# Fitting a nanobody to an acidic face of an ester cyclase

How do you bind a surface crowded with carboxylates and offering little hydrocarbon to bury? That is the problem at this mostly helical site on an ester cyclase from Chloroflexota. Its aspartates, glutamates and asparagines are comfortable in water, and a binder has to compensate for any water it displaces.

Target sequence: MSNSTNKDVIKRFVTEVWNENKADVLDEILDPAYYDYSSEPRNREGLEHLLVIVNEAFPDHKTIIEEIVDEGDTVAVCETFCGTHSGPFRGIPASGKKFEVGRYRFFKVVNGKIVSHRGLLDLPALLRQIGADK

Starting nanobody sequence: EVQLVESGGGVVQPGGSLRLSCAASGFTLSGYRAYWYRQAAGIERELIARINYDGNTLYVDSVKGRFTISRDNSENTMYLQMNSLRAEDTGLYYCAALGYSSSSGRGRAYWGQGTLVTVSS

Predicted complex (target, then binder):
């Protein structure tokens, strides 16, 4: 470890891919056998689909890293995910409401490449904040 | 006004071919990642192919070797060449474009209205 490279890879993923929508960065930082426990399908195709969905529903979305730690190949991230419900989301028409919720993710990073991801978004809080919790 | 408009859908027999077009207006498609999706009845939209800004492509396994995504920057248009069509390829085909996002820019996904492809045996 000539640098804190595992955390730097994940910071680049959050900043460039999610916040700046630069999915071509995935060619550099995503392992060809990438497995995503939290997407459908559970691979890069599923991740790219999520990017499209999120940018349709929340074009101004931002992810803020609140805390990031690593040990061995594992990087764990505590995040704030925020935006404005400006487009359809899960069949719910745009409400115009702002939201700010927690998201918690675990990554495996090997040889500078993300090999896997597991995450959980506080979706109940998001749905409440946009008025979709019934 | 920003638009994506699909065309080229229709009814074909199994083993046949179709070429879908996705024409962009109001923005320059070459600066975006461009996607083809399909939606069979009762199923959510599924990604089937993508072309990056630099021309790199991605295909799901079910279409590899049969479908080819391409882009003509002079026509501001993306295409999907569909060969060896099967009944399971029947569905509504959408194009989508995803641009860069920043605090000063627009990070939006644009969608077309869809074009219907029916492969009847």

Residues are numbered sequentially along each chain, without an antibody numbering scheme. Target residues are identified as such, and all others belong to the nanobody.

At the start, CDR3 lies against the target's Asn21 and Asn55, while CDR1, CDR2 and the framework meet the helix around target Glu48. Every structure here is predicted, and every binding outcome is calculated from those models rather than measured. Each round is compared with the working design, the highest-ranked variant so far.

## 1. Glycine 107 to leucine

This CDR3 substitution reduces predicted binding. Gly107 only grazes the target's Asn55 and Pro59, yet with leucine the nanobody cannot be placed reliably. The loop may need glycine's flexibility or small size here. The starting sequence remains the working design.

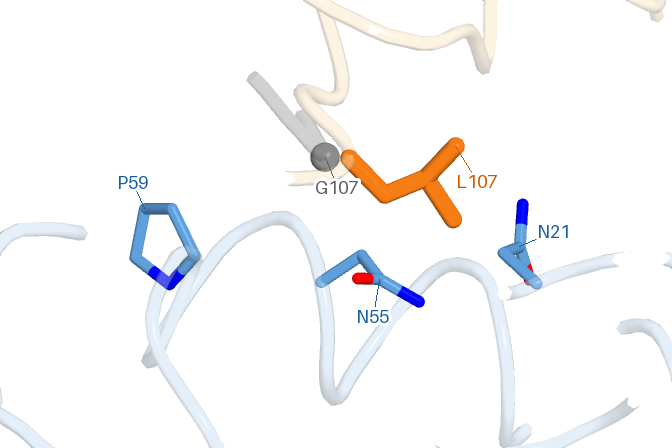
Glycine 107 to leucine, with the old residue in gray, the new side chain in orange and target Asn21, Asn55 and Pro59 in blue. The close-ups each come from a single predicted structure, whose polar contacts are dashed; the text follows the consensus of the predictions, so the two can differ.

## 2. Serine 102, serine 103 and alanine 109 to arginine

The calculation disfavors these three CDR3 substitutions, and they are dropped. Neither serine has a lasting contact, whereas Ala109 rests against target Asn55 and Glu56. The variant has no dependable binding geometry, so no single arginine can be blamed. Adding positive charge is evidently not enough, even against an acidic surface.

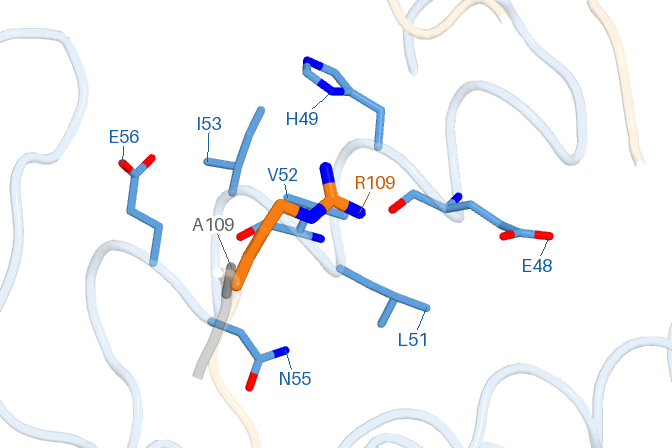
Alanine 109 to arginine, overlaid on the earlier pose, near target Val52, Asn55 and Glu56.

## 3. Glycine 99 to histidine

Histidine at this CDR3 position brings a predicted loss. Gly99 hydrogen bonds through its backbone to target Asn21, and the variant gives no trustworthy complex. A side chain may interfere with that close approach or alter the loop's shape. Glycine stays.

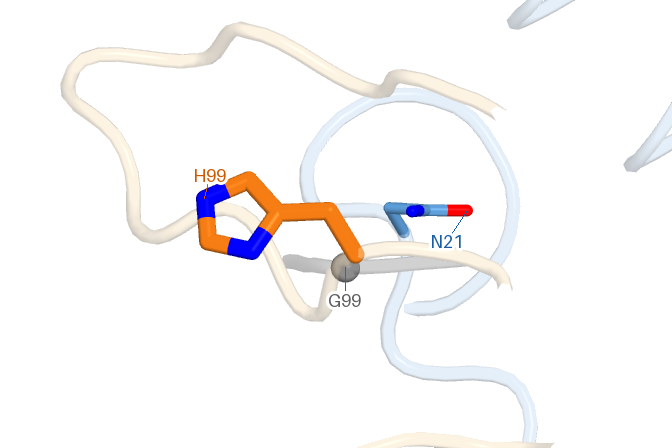
Glycine 99 to histidine beside target Asn21.

## 4. Tyrosine 35 to arginine, serine 101 and arginine 108 to lysine

This variant is expected to be a weaker binder and is set aside. Tyr35 in CDR1 hydrogen bonds to target Glu48 and leans on target Val52. In CDR3, Ser101 only brushes target Glu20 and Asn21, as Arg108 does target Pro59. Losing tyrosine's mix of polar and nonpolar contacts is a plausible cause, but with three changes and an uncertain pose it remains a guess.

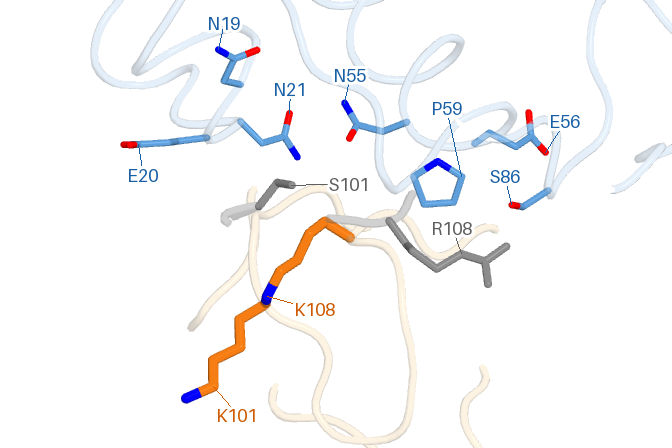
Arginine 108 and serine 101 to lysine, overlaid on the earlier pose, with target residues including Glu20, Asn21 and Pro59.

## 5. Leucine 98 to serine

The modelled interaction gets weaker with serine. Leu98 in CDR3 nestles among the target's Asn21, Leu51, Val52 and Asn55, covering some of the site's scarce nonpolar surface. Serine is probably too short and polar for that job, and the variant finds no convincing placement. Leucine is retained.

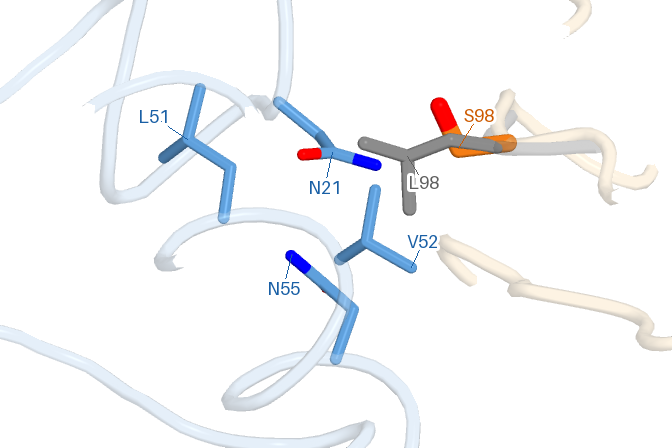
Leucine 98 to serine, overlaid on the earlier pose, among target Asn21, Leu51, Val52 and Asn55.

## 6. Alanine 109 to valine

Valine gives a large predicted gain and enters the working design. It touches the same target residues as alanine, Asn55 and Glu56, but its two extra methyl groups probably fill the space more snugly.

The rest of CDR3 also adjusts. Tyr100 hydrogen bonds to the backbone of target Asn19 and trades contact with target Lys22 for Glu20, while the Gly105 backbone bonds to target Lys62. Framework Trp111 loses its packing against target Glu56. Some of the benefit may therefore come from how the whole loop sits.

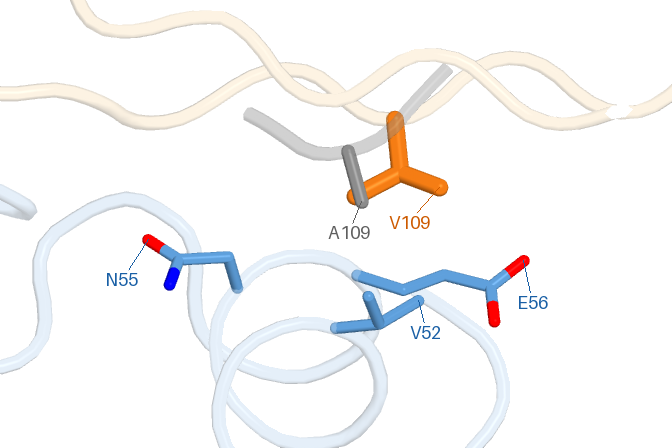
Alanine 109 to valine beside target Val52, Asn55 and Glu56.

## 7. Glycine 99 to alanine

Predicted binding is sharply reduced by this single methyl group. Both residues only skim target Asn21 in these models, and the differences appear nearby. Leu98 leaves target Val52, and Tyr100 loses its contacts with target Asn19 and Glu20. Asp61 also approaches the like-charged target Glu45, although Trp111 regains its packing on target Glu56.

Together with the histidine result, this suggests the loop needs a backbone shape that glycine adopts most easily. Gly99 is kept.

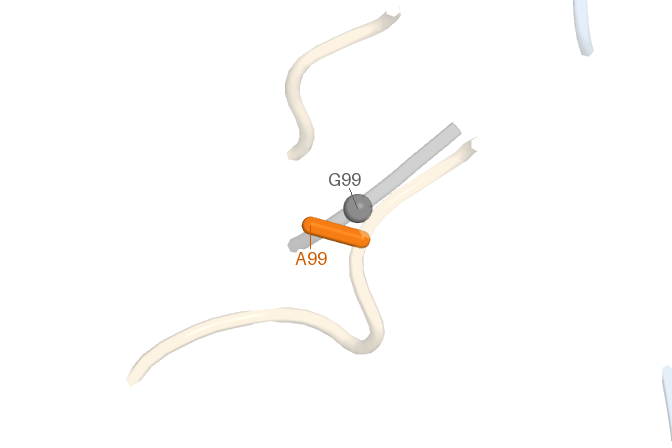
Glycine 99 to alanine, with no target residue near enough to be drawn.

## 8. Asparagine 52 to serine

The calculation favors this CDR2 substitution, which is carried forward. Either residue makes only glancing contact with target Asp24, but with serine present, Arg33 forms a salt bridge to that aspartate and Tyr53 settles against it. Leu47 picks up target Glu48, while Leu98 loses contact with target Asn21 and Val52. The smaller side chain may help by letting its neighbors approach.

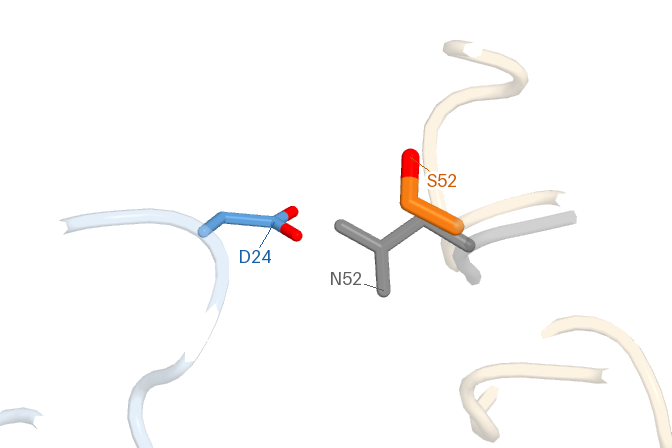
Asparagine 52 to serine near target Asp24.

## 9. Tyrosine 35 to phenylalanine, arginine 50 to glycine, tyrosine 100 to asparagine

The result is a large predicted loss, so none of these is kept. Phe35 still touches target Val52 but lacks the hydroxyl that bonded to target Glu48. Gly50 in CDR2 gives up a salt bridge to the same glutamate. Asn100 keeps target Asn21 but loses target Asn19 and Glu20.

Arg106 and Gly107 also lose their hold on target Pro59, while Leu58 gains contact with target Glu48. Several polar interactions vanish together, and their separate costs cannot be read from this round.

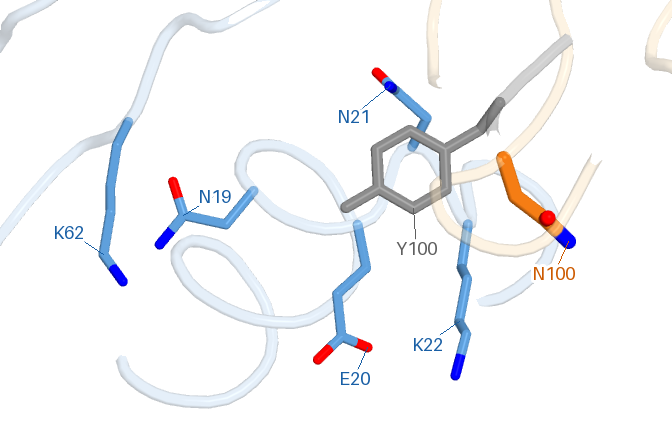
Tyrosine 100 to asparagine, with target Asn19, Glu20, Asn21, Lys22 and Lys62.

## 10. Arginine 33 to lysine, arginine 50 to serine, valine 109 to histidine

This combination is strongly disfavored by the calculation and is discarded. In the working design, Arg33 in CDR1 pairs with target Asp24 and Glu48, Arg50 also pairs with that glutamate, and Val109 sits against target Asn55 and Glu56. The variant's pose is too uncertain to interpret. Lost salt bridges and a bulky ring at position 109 are both possible causes.

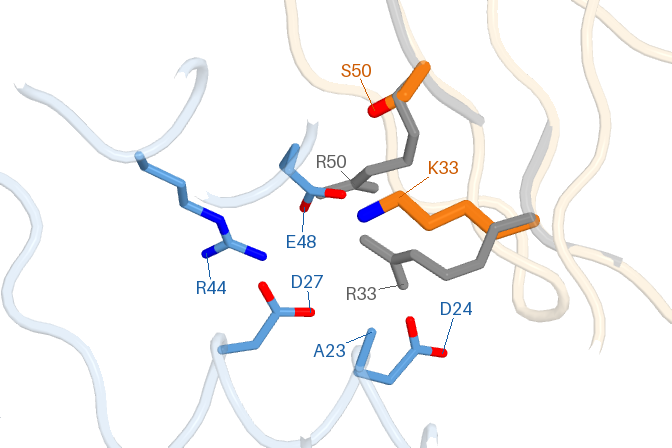
Arginine 33 to lysine and arginine 50 to serine, overlaid on the earlier pose, near target Asp24, Asp27, Arg44 and Glu48.

## 11. Valine 109 to tyrosine

With tyrosine, the modelled interaction becomes much weaker. Valine's fit against target Asn55 and Glu56 gives way to a complex with no reliable arrangement. This substitution stands alone, so it suggests limited room against the helix: enough for valine, too little for a large ring. The arginine and histidine variants are consistent with that reading. Val109 remains.

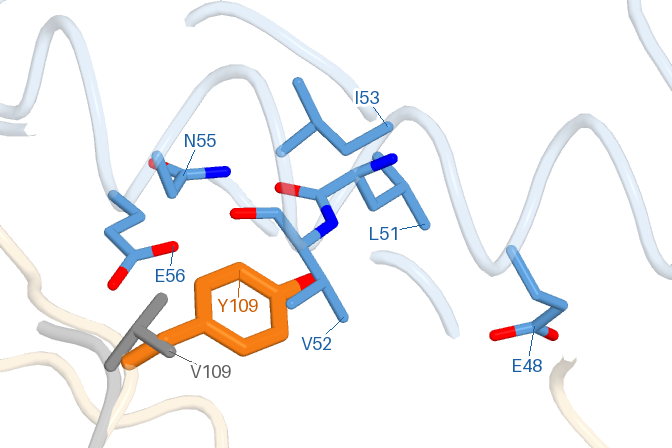
Valine 109 to tyrosine, overlaid on the earlier pose, near target Val52, Asn55 and Glu56.

## 12. Arginine 33 to serine, tyrosine 53 to arginine, aspartate 54 to lysine

Predicted binding is improved, and all three join the working design. In CDR2, Asp54 sits near the like-charged target Asp24, whereas Lys54 forms salt bridges to target Asp24 and Glu28. Arg53 replaces tyrosine's packing on that aspartate with another salt bridge. Ser33 surrenders arginine's ion pairs but also escapes its proximity to target Arg44.

Elsewhere, Arg50 and Asn56 reach target Asp27, and Tyr100 loses its bond to target Asn19. Better charge matching is the likely explanation, though the credit belongs to the set.

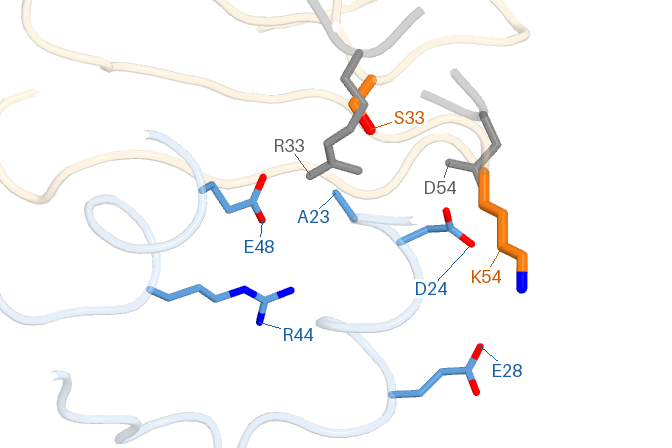
Arginine 33 to serine and aspartate 54 to lysine, with target Ala23, Asp24, Glu28, Arg44 and Glu48.

## 13. Arginine 50 to asparagine

This leaves predicted binding essentially unchanged, and the working design keeps arginine. Arg50 forms salt bridges with target Asp27 and Glu48, while Asn50 scarcely reaches the glutamate. Arginine also lies near target Arg44, however, so repulsion and the cost of shedding water may offset its attractions. That cautions against blaming position 50 alone in rounds 9 and 10.

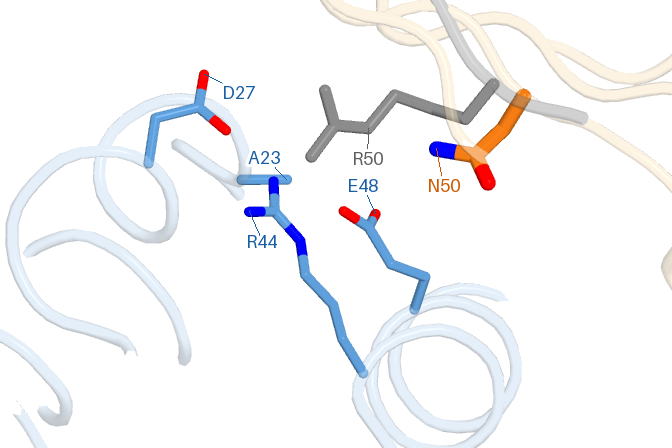
Arginine 50 to asparagine among target Ala23, Asp27, Arg44 and Glu48.

## 14. Tyrosine 100 to asparagine

On its own, this substitution is expected to give a weaker binder. Asn100 holds on to target Asn21 but loses target Glu20. The hydrogen bonds from Tyr35 to target Glu48 and from Gly105 to target Lys62 also disappear, along with Leu98's contact with target Leu51. The broad ring may help seat the loop and, through it, the wider interface. Tyrosine stays.

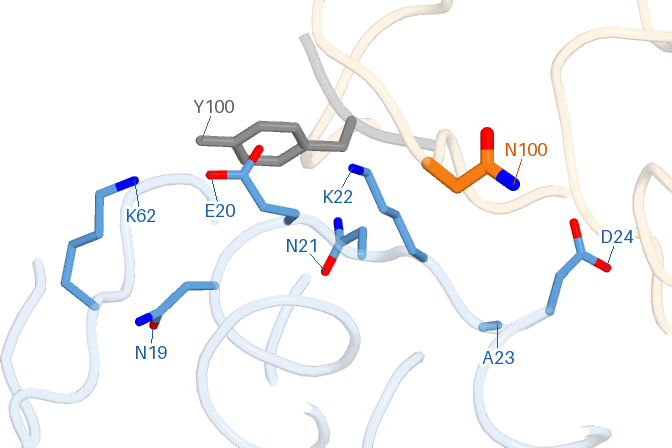
Tyrosine 100 to asparagine alongside target Asn19 through Asp24 and Lys62.

## 15. Glycine 107 to glutamine

Glutamine produces a predicted loss and is not adopted. Gly107 makes a backbone-to-backbone hydrogen bond with target Pro59. Gln107 instead bonds to target Asn19 and His61 and touches target Asn21, while framework Tyr37 and Arg45 gain contacts with target Val52 and Glu56, respectively.

In exchange, Gly105 releases target Lys62 and Arg106 leaves target Pro59. The new contacts apparently fail to repay the disturbance to the loop, which fits the earlier leucine result.

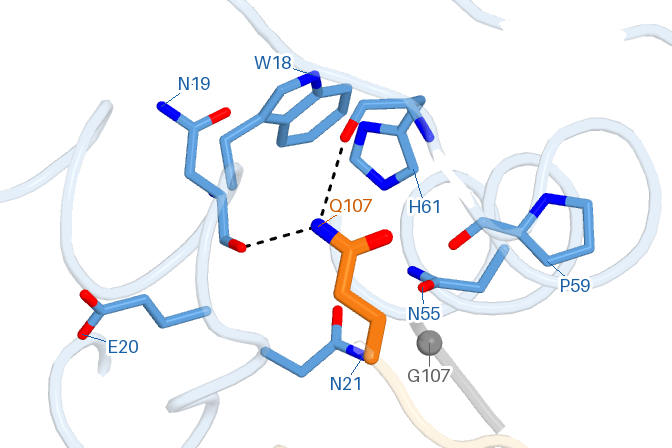
Glycine 107 to glutamine, with target residues including Asn19, Asn21, Pro59 and His61.

## What this target wants from a binder

The best design overall is the one from round 12, with predicted binding far stronger than the start's and a confidently modelled interface. It carries Ser33, Ser52, Arg53, Lys54 and Val109.

Final sequence: EVQLVESGGGVVQPGGSLRLSCAASGFTLSGYSAYWYRQAAGIERELIARISRKGNTLYVDSVKGRFTISRDNSENTMYLQMNSLRAEDTGLYYCAALGYSSSSGRGRVYWGQGTLVTVSS

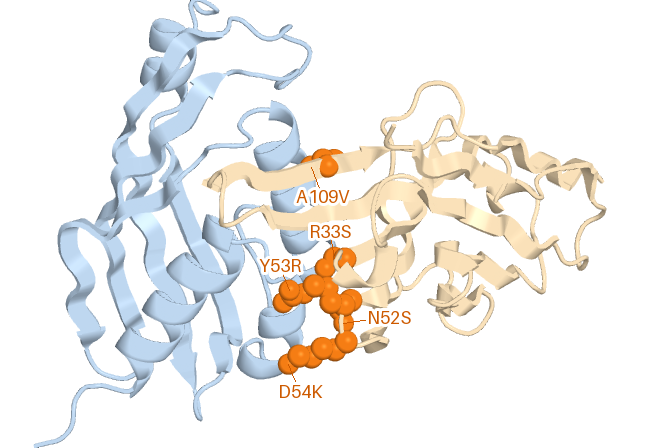
The final complex, with the target in pale blue, the nanobody in pale orange and side chains that differ from the start as orange spheres.

The predictions favor aliphatic side chains of the right size around target Asn55: leucine at binder position 98 and valine at 109. Along that helix, Tyr35, Tyr37 and Trp111 combine packing with hydrogen bonds to target Glu48, His49 and Glu56, respectively, although none is tested alone. In CDR3, the models prefer tyrosine at 100 and glycines at 99 and 107, where the backbone itself meets the target.

In CDR2, they favor a small residue at 52 and, in combination with Ser33, positive side chains at 53 and 54 facing the patch formed by target Asp24 and Glu28. Charge seems to matter less at position 50, close to target Arg44.

The calculations argue against adding side chains to those two glycines, making Leu98 or Tyr100 small and polar, putting a large residue at 109, or adding positive charge without a suitable partner and room to reach it.